Side-chain changes in a minibinder designed against FliJ

A tyrosine, flanked by leucines and charged residues, stands out on one helical face of the flagellar protein FliJ from Oceanobacillus. This face is the target of a 94-residue minibinder. All structures and changes in binding described here come from computation, not experiment.

Target sequence: MAKISSLAKIRDLHDNEKQVAQRAYAESQETFEKIARELYSLLKKKEMAESTFENAIQASTSIEKIKEQSAYIEKLTNQIQTVQLLVQRARNDMNSKQTKLSEAYIEYKKYDKMIDLKKEEAKAVLKKQEAAFMDEMSMQQYLRQNQR

Starting binder: MSLDEIYEHLIKLVKELAEESGNKKGARVLSKWIKKFFEELKKKPANPEKVERYFQKALKELEKFAKKGEKGDQIWAILYLARAIYLEEQEAKQ

A model of the two together, with the target as the first chain:
Amino acid sequence: MAKISSLAKIRDLHDNEKQVAQRAYAESQETFEKIARELYSLLKKKEMAESTFENAIQASTSIEKIKEQSAYIEKLTNQIQTVQLLVQRARNDMNSKQTKLSEAYIEYKKYDKMIDLKKEEAKAVLKKQEAAFMDEMSMQQYLRQNQR
Amino acid sequence: MSLDEIYEHLIKLVKELAEESGNKKGARVLSKWIKKFFEELKKKPANPEKVERYFQKALKELEKFAKKGEKGDQIWAILYLARAIYLEEQEAKQ
Repeated sequence: MAKISSLAKIRDLHDNEKQVAQRAYAESQETFEKIARELYSLLKKKEMAESTFENAIQASTSIEKIKEQSAYIEKLTNQIQTVQLLVQRARNDMNSKQTKLSEAYIEYKKYDKMIDLKKEEAKAVLKKQEAAFMDEMSMQQYLRQNQR
Repeated sequence: MSLDEIYEHLIKLVKELAEESGNKKGARVLSKWIKKFFEELKKKPANPEKVERYFQKALKELEKFAKKGEKGDQIWAILYLARAIYLEEQEAKQ
């Protein structure tokens, strides 16, 4: 029968793996958030540039300015495509780290549950032993009272 | 960067994705969780458990609604940005 101390060592190993996985997941989230901020900034810049382009066409602005604005929009589009590849990579990394964290947490809980069950078994045995001792004491007290 | 501007941008992206995919039901469910998420973010104080729950619900519906794709990636990233802004505000109040 596995001893509680042996199960606790295994549980603590998995707790350590859980803590490492938690840090890795947190770091991956921070990386993703930085990339997300850059993506949003570029999306806003492109939206503004497209609005400026529409206004320039309606105002019959010179062909040179229209060409400059079109080139700027194309530059932003290329930057957005590049950052979106980084978003995809960071999203996959974050999901991988979350999976590892979930796996470590499950192992930790499994051994923690086994320890709880072993403790309840030991508690039940002790309670049964106490009841038997109290019955013995009650019987001996009864026998003394009836000896004259 | 205001949460109202971010919300409006997200809803626009969800509508565009719905038009591209034809999945109006997915867009409605996703928009519901995004709305609940942003309504909670704006409360003073926001309930941290509700913030995380609504965030995770929105992410889960996005996964069902949009697999890999440009609009889906953008929505995903901007949802994390909104959460990051909220967390930074809570940390600053320490």

The tyrosine is target Y40, against which the binder packs M1, I6 and H9 from its N-terminal segment and I78 and L81 from helix 4. That helix also covers target F32 and A36, while salt bridges reach target R37, K44, E47 and R91. Each mutant is compared with the reference, the best design so far, and its changes are discarded unless it takes over that role. Changes always refer to binder residues.

E63H+D73Q+E88Y replaces acids that form salt bridges: E63 in helix 3 and D73 in helix 4 with target R91, and E88 with target R37. Predicted affinity falls sharply. No reliable pose emerges, perhaps because so much charge pairing disappears at once.

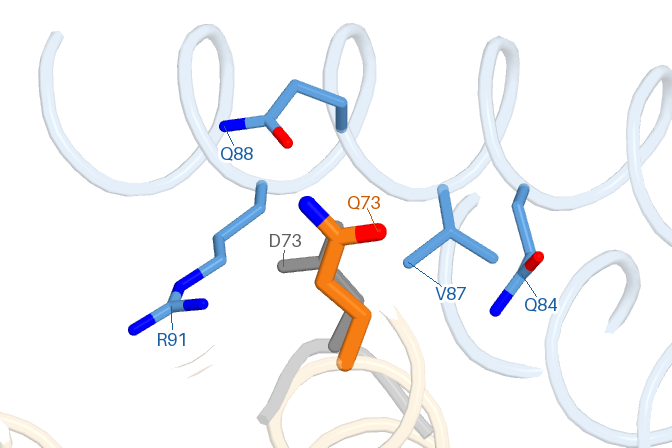
D73Q, overlaid on the reference pose near target Q84, V87, Q88 and R91, with the old side chain gray, the new one orange and target residues blue. The close-ups each come from a single predicted structure, whose polar contacts are dashed; the text counts only contacts that most of the models share.

L87R changes a helix 4 leucine that has no stable contact with the target. The mutant comes out ahead in the prediction and becomes the reference. The arginine only grazes target Q29 and E33, but a positive charge plausibly suits this polar, acidic edge better than leucine does.

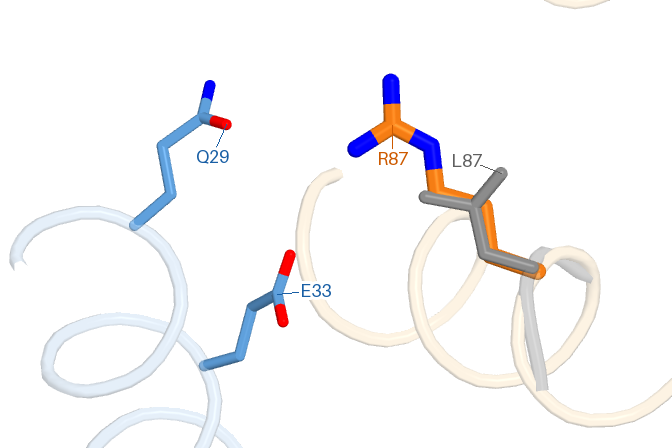
L87R beside target Q29 and E33.

H9Q+K67P+K68T alters a helix 1 histidine lying against target Y40 and L43, and two loop lysines, of which K68 sits near the like charge of target R91. Predicted affinity is essentially unchanged. Glutamine retains Y40 but loses L43, proline brushes R91, and threonine stays clear of the target. Relief of repulsion may offset the lost packing.

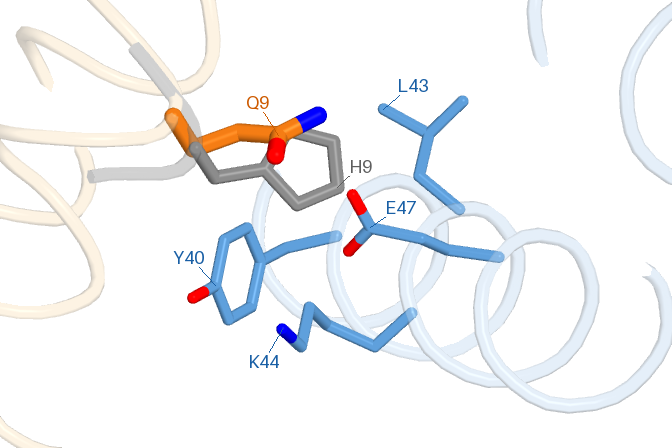
H9Q with target Y40, L43, K44 and E47.

A84P places proline in helix 4, where alanine rests on target E33. The change is computed to be unfavorable. Proline still meets E33, but binder D73 loses its salt bridge to target R91 and binder L81 shifts from target Y40 toward A36. Lacking a backbone amide hydrogen, proline probably distorts the helix.

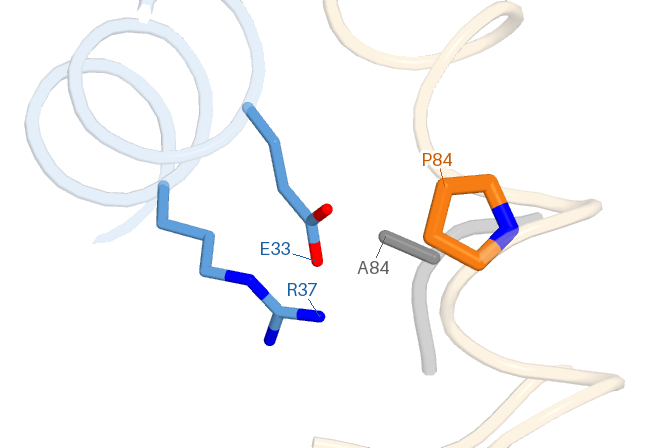
A84P near target E33 and R37.

H9Q+E70I+D73N changes the histidine on target Y40 and L43, a glutamate that contacts target Q84, and the aspartate bonded to target Q88 and R91. This mutant is inferior by the score. Isoleucine preserves the packing and backbone hydrogen bond to Q84, and asparagine hydrogen-bonds to Q88 and R91. The salt bridge and the L43 contact are gone, although neither loss can be singled out as the cause.

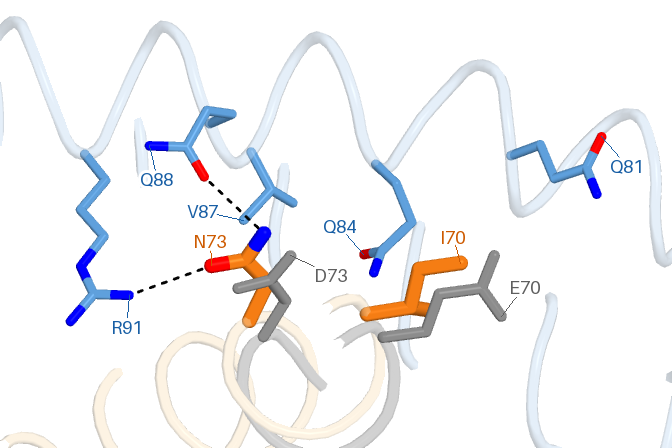
D73N and E70I among target Q81, Q84, V87, Q88 and R91.

In M1S+A84V+I85L, the original residues respectively lie on target Y40, rest on E33 and skim R37. The modelled interface deteriorates markedly. Serine gives up Y40, while valine and leucine keep their predecessors' partners. Such modest differences in contact do not explain the size of the drop.

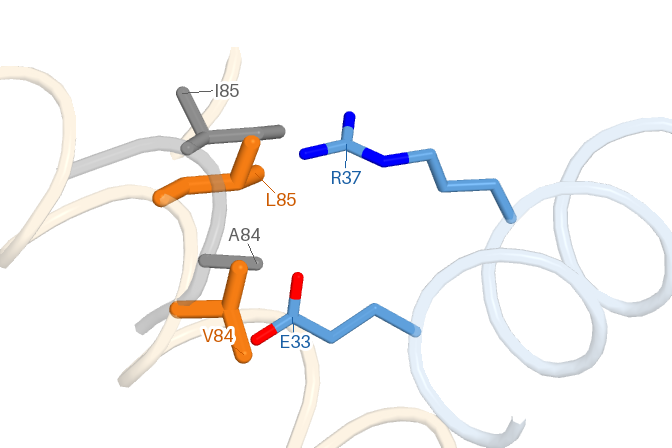
A84V and I85L facing target E33 and R37.

K68G+Y80F+A84H replaces the lysine near target R91, the helix 4 tyrosine on target F32 and M94, and the alanine on target E33. The mutant falls far behind in the prediction. Yet phenylalanine keeps both partners, histidine adds a hydrogen bond to E33, and glycine removes the charge near R91. The contacts offer no clear explanation, though the missing tyrosine hydroxyl may matter.

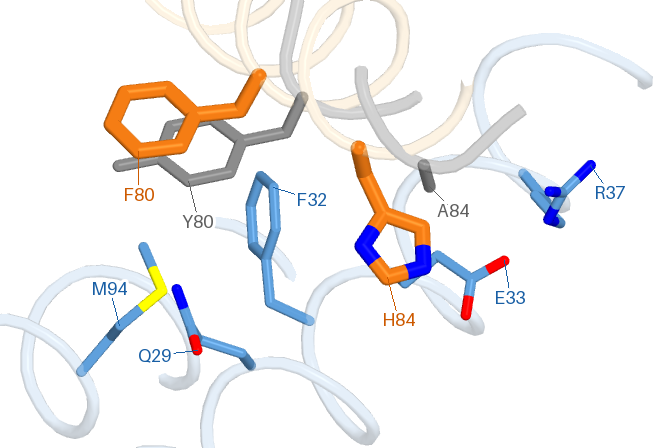
Y80F and A84H with target Q29, F32, E33, R37 and M94.

A77E changes an alanine in the middle of helix 4 that sits against target A36. Predicted affinity falls steeply, and the complex cannot be modelled with confidence. Glutamate would probably force a bulky, unpaired charge into a tight hydrophobic patch.

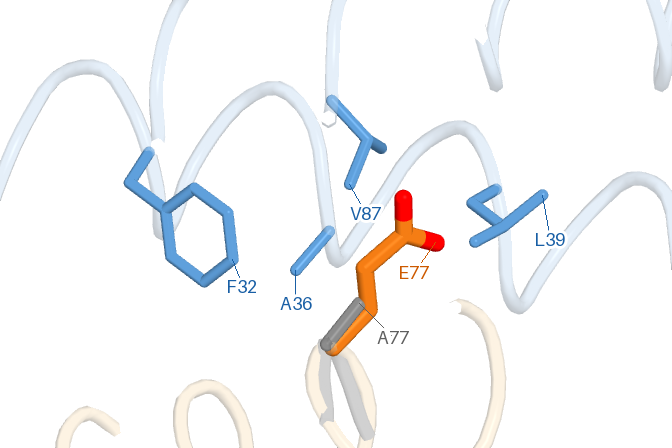
A77E, overlaid on the reference pose among target F32, A36, L39 and V87.

Y80L acts alone on the tyrosine spanning target F32 and M94. It is computed to be strongly unfavorable. Leucine reaches F32 but not M94, and binder A77 loses contact with target A36. The shorter, nonaromatic side chain seems a poor substitute for tyrosine on this surface.

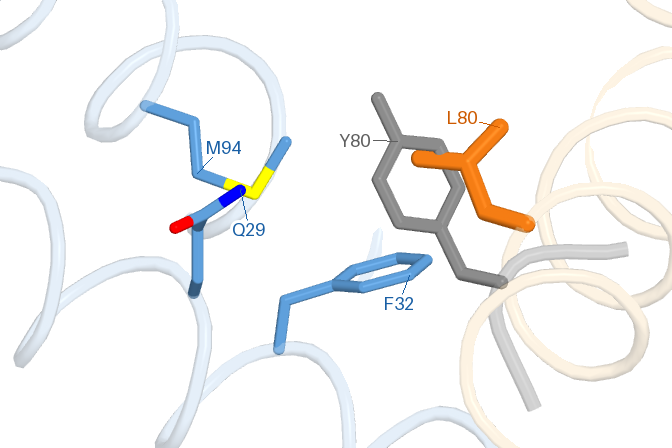
Y80L near target Q29, F32 and M94.

K12H+D73T+A84I replaces the helix 1 lysine paired with target E47, the aspartate bonded to target Q88 and R91, and the alanine on target E33. The mutant is roughly level with the reference by the score. Both salt bridges vanish, but threonine packs against target Q84 and hydrogen-bonds to Q88, while isoleucine covers target F32 as well as E33. New packing may compensate, and position 84 can evidently hold a larger residue in this combination.

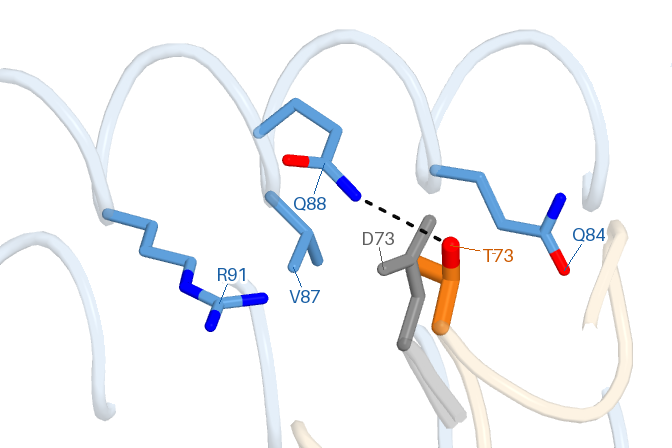
D73T with target Q84, V87, Q88 and R91.

E5V+Y80M+L81Y changes a helix 1 glutamate at the fringe of target Y40, the tyrosine on target F32 and M94, and the leucine on target R37 and Y40. It is far inferior by the score and yields no dependable pose. Removing one ring and inserting another next door may disrupt the fit of helix 4, though the individual effects are unknown.

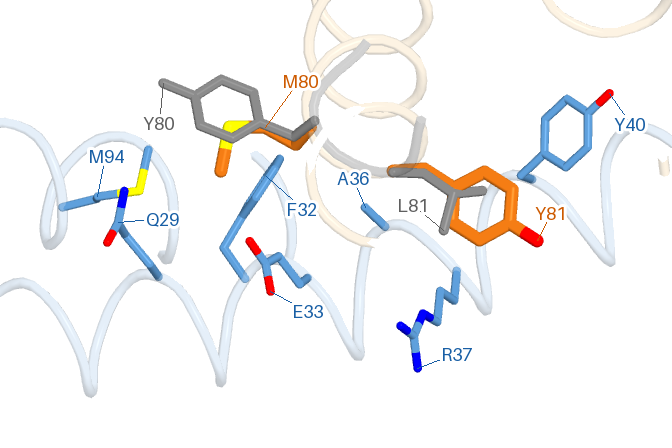
Y80M and L81Y with target Q29, F32, E33, A36, R37, Y40 and M94.

H9M replaces only the histidine on target Y40 and L43. Predicted affinity holds about steady, so the reference stands. Methionine keeps both partners and extends to target K44, but binder A77 loses target A36 and binder E88 approaches the like charge of target E33. These effects may cancel.

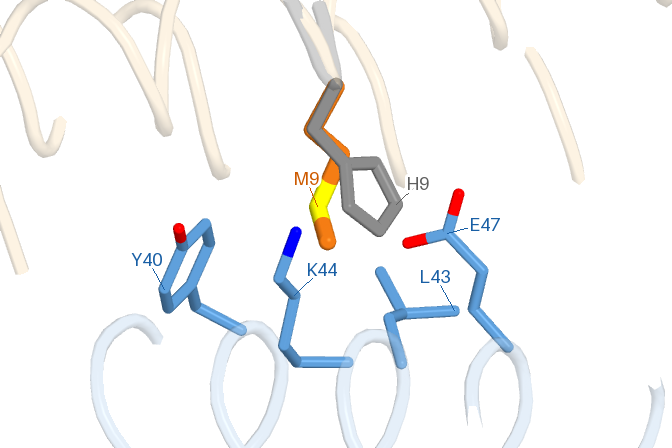
H9M against target Y40, L43, K44 and E47.

D73S+I78V+A84E alters helix 4 residues that respectively engage target Q88 and R91, Y40, and E33. The modelled interface deteriorates substantially. Serine loses both polar interactions, valine stays on Y40, and glutamate makes only glancing contact with target Q29 and E33. Adding an acid beside E33 while removing one beside R91 probably worsens charge matching at both ends of the helix.

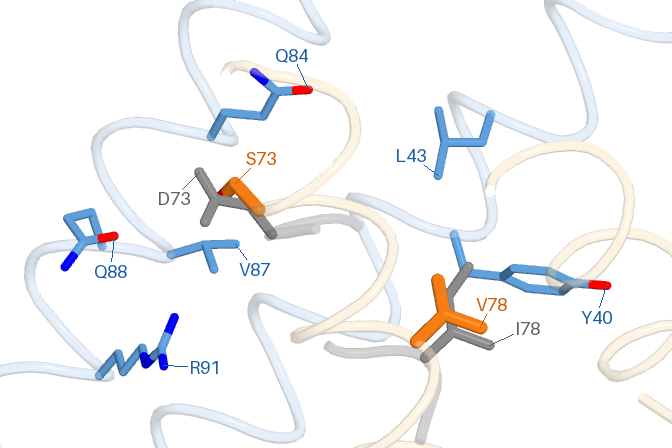
D73S and I78V with target Y40, L43, Q84, V87, Q88 and R91.

K68E+Q74N+A77V changes the lysine near target R91, a helix 4 glutamine contacting target L43 and Q84, and the alanine on target A36. The mutant comes out well behind in the prediction. Glutamate finds no lasting partner, asparagine keeps the glutamine's contacts, and valine touches target L39 and V87 in addition to A36. Those extra contacts may signal crowding, consistent with A77E, although valine is not tested alone.

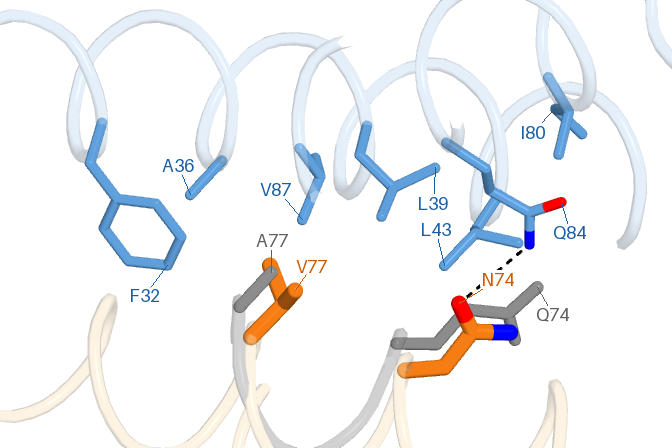
A77V and Q74N with target F32, A36, L39, L43, I80, Q84 and V87.

S2I+H9M+W76A replaces a helix 1 serine with no regular partner, the histidine on target Y40 and L43, and a helix 4 tryptophan on target F32 and R91. Predicted affinity rises, and this mutant becomes the reference. Isoleucine takes over from binder M1 on Y40, methionine spans Y40, L43 and K44, and alanine retains only R91. Binder R83 also gains a hydrogen bond to target Q29. Since H9M alone is neutral, the gain may come from firmer packing on Y40, reduced bulk at position 76, or the combination.

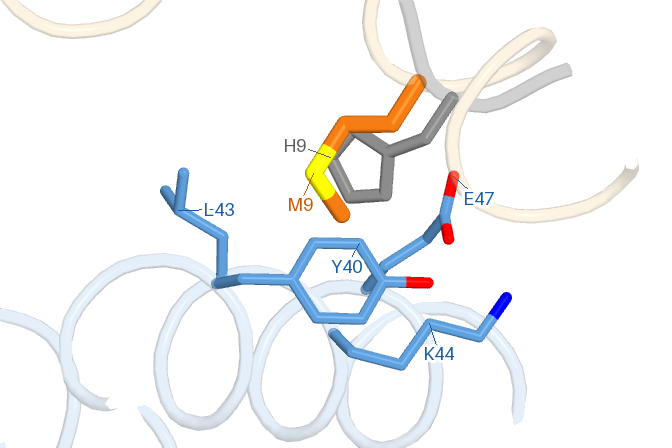
H9M in the combined mutant, beside target Y40, L43, K44 and E47.

The best design overall thus carries S2I+H9M+W76A+L87R. It is far superior to the start by the score, and its interface is modelled with confidence.

Final binder: MILDEIYEMLIKLVKELAEESGNKKGARVLSKWIKKFFEELKKKPANPEKVERYFQKALKELEKFAKKGEKGDQIAAILYLARAIYREEQEAKQ

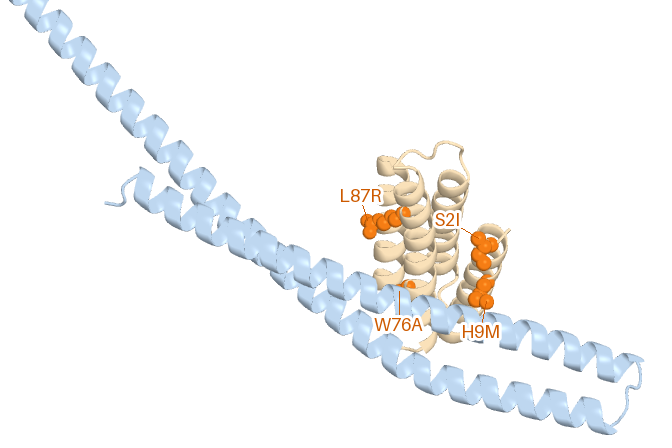
The final complex, with the target pale blue, the binder pale orange and side chains that differ from the start shown as orange spheres.

The predictions favor a binder that surrounds target Y40 with hydrophobic side chains, here I2, I6, M9, I78 and L81. They favor alanine at binder position 77 against target A36 and tyrosine at 80 across target F32 and M94, whereas position 76 needs no large ring. Around this core, arginine at binder 87 suits the edge formed by target Q29 and E33. Binder K12, D73 and E88 complement target E47, R91 and R37, although the salt bridges of K12 and D73 appear replaceable when packing is added. The predictions disfavor charge or added bulk at binder 77, replacement of the tyrosine at 80, proline at 84 and, less certainly, a new acid beside target E33 or the uncompensated loss of several salt bridges.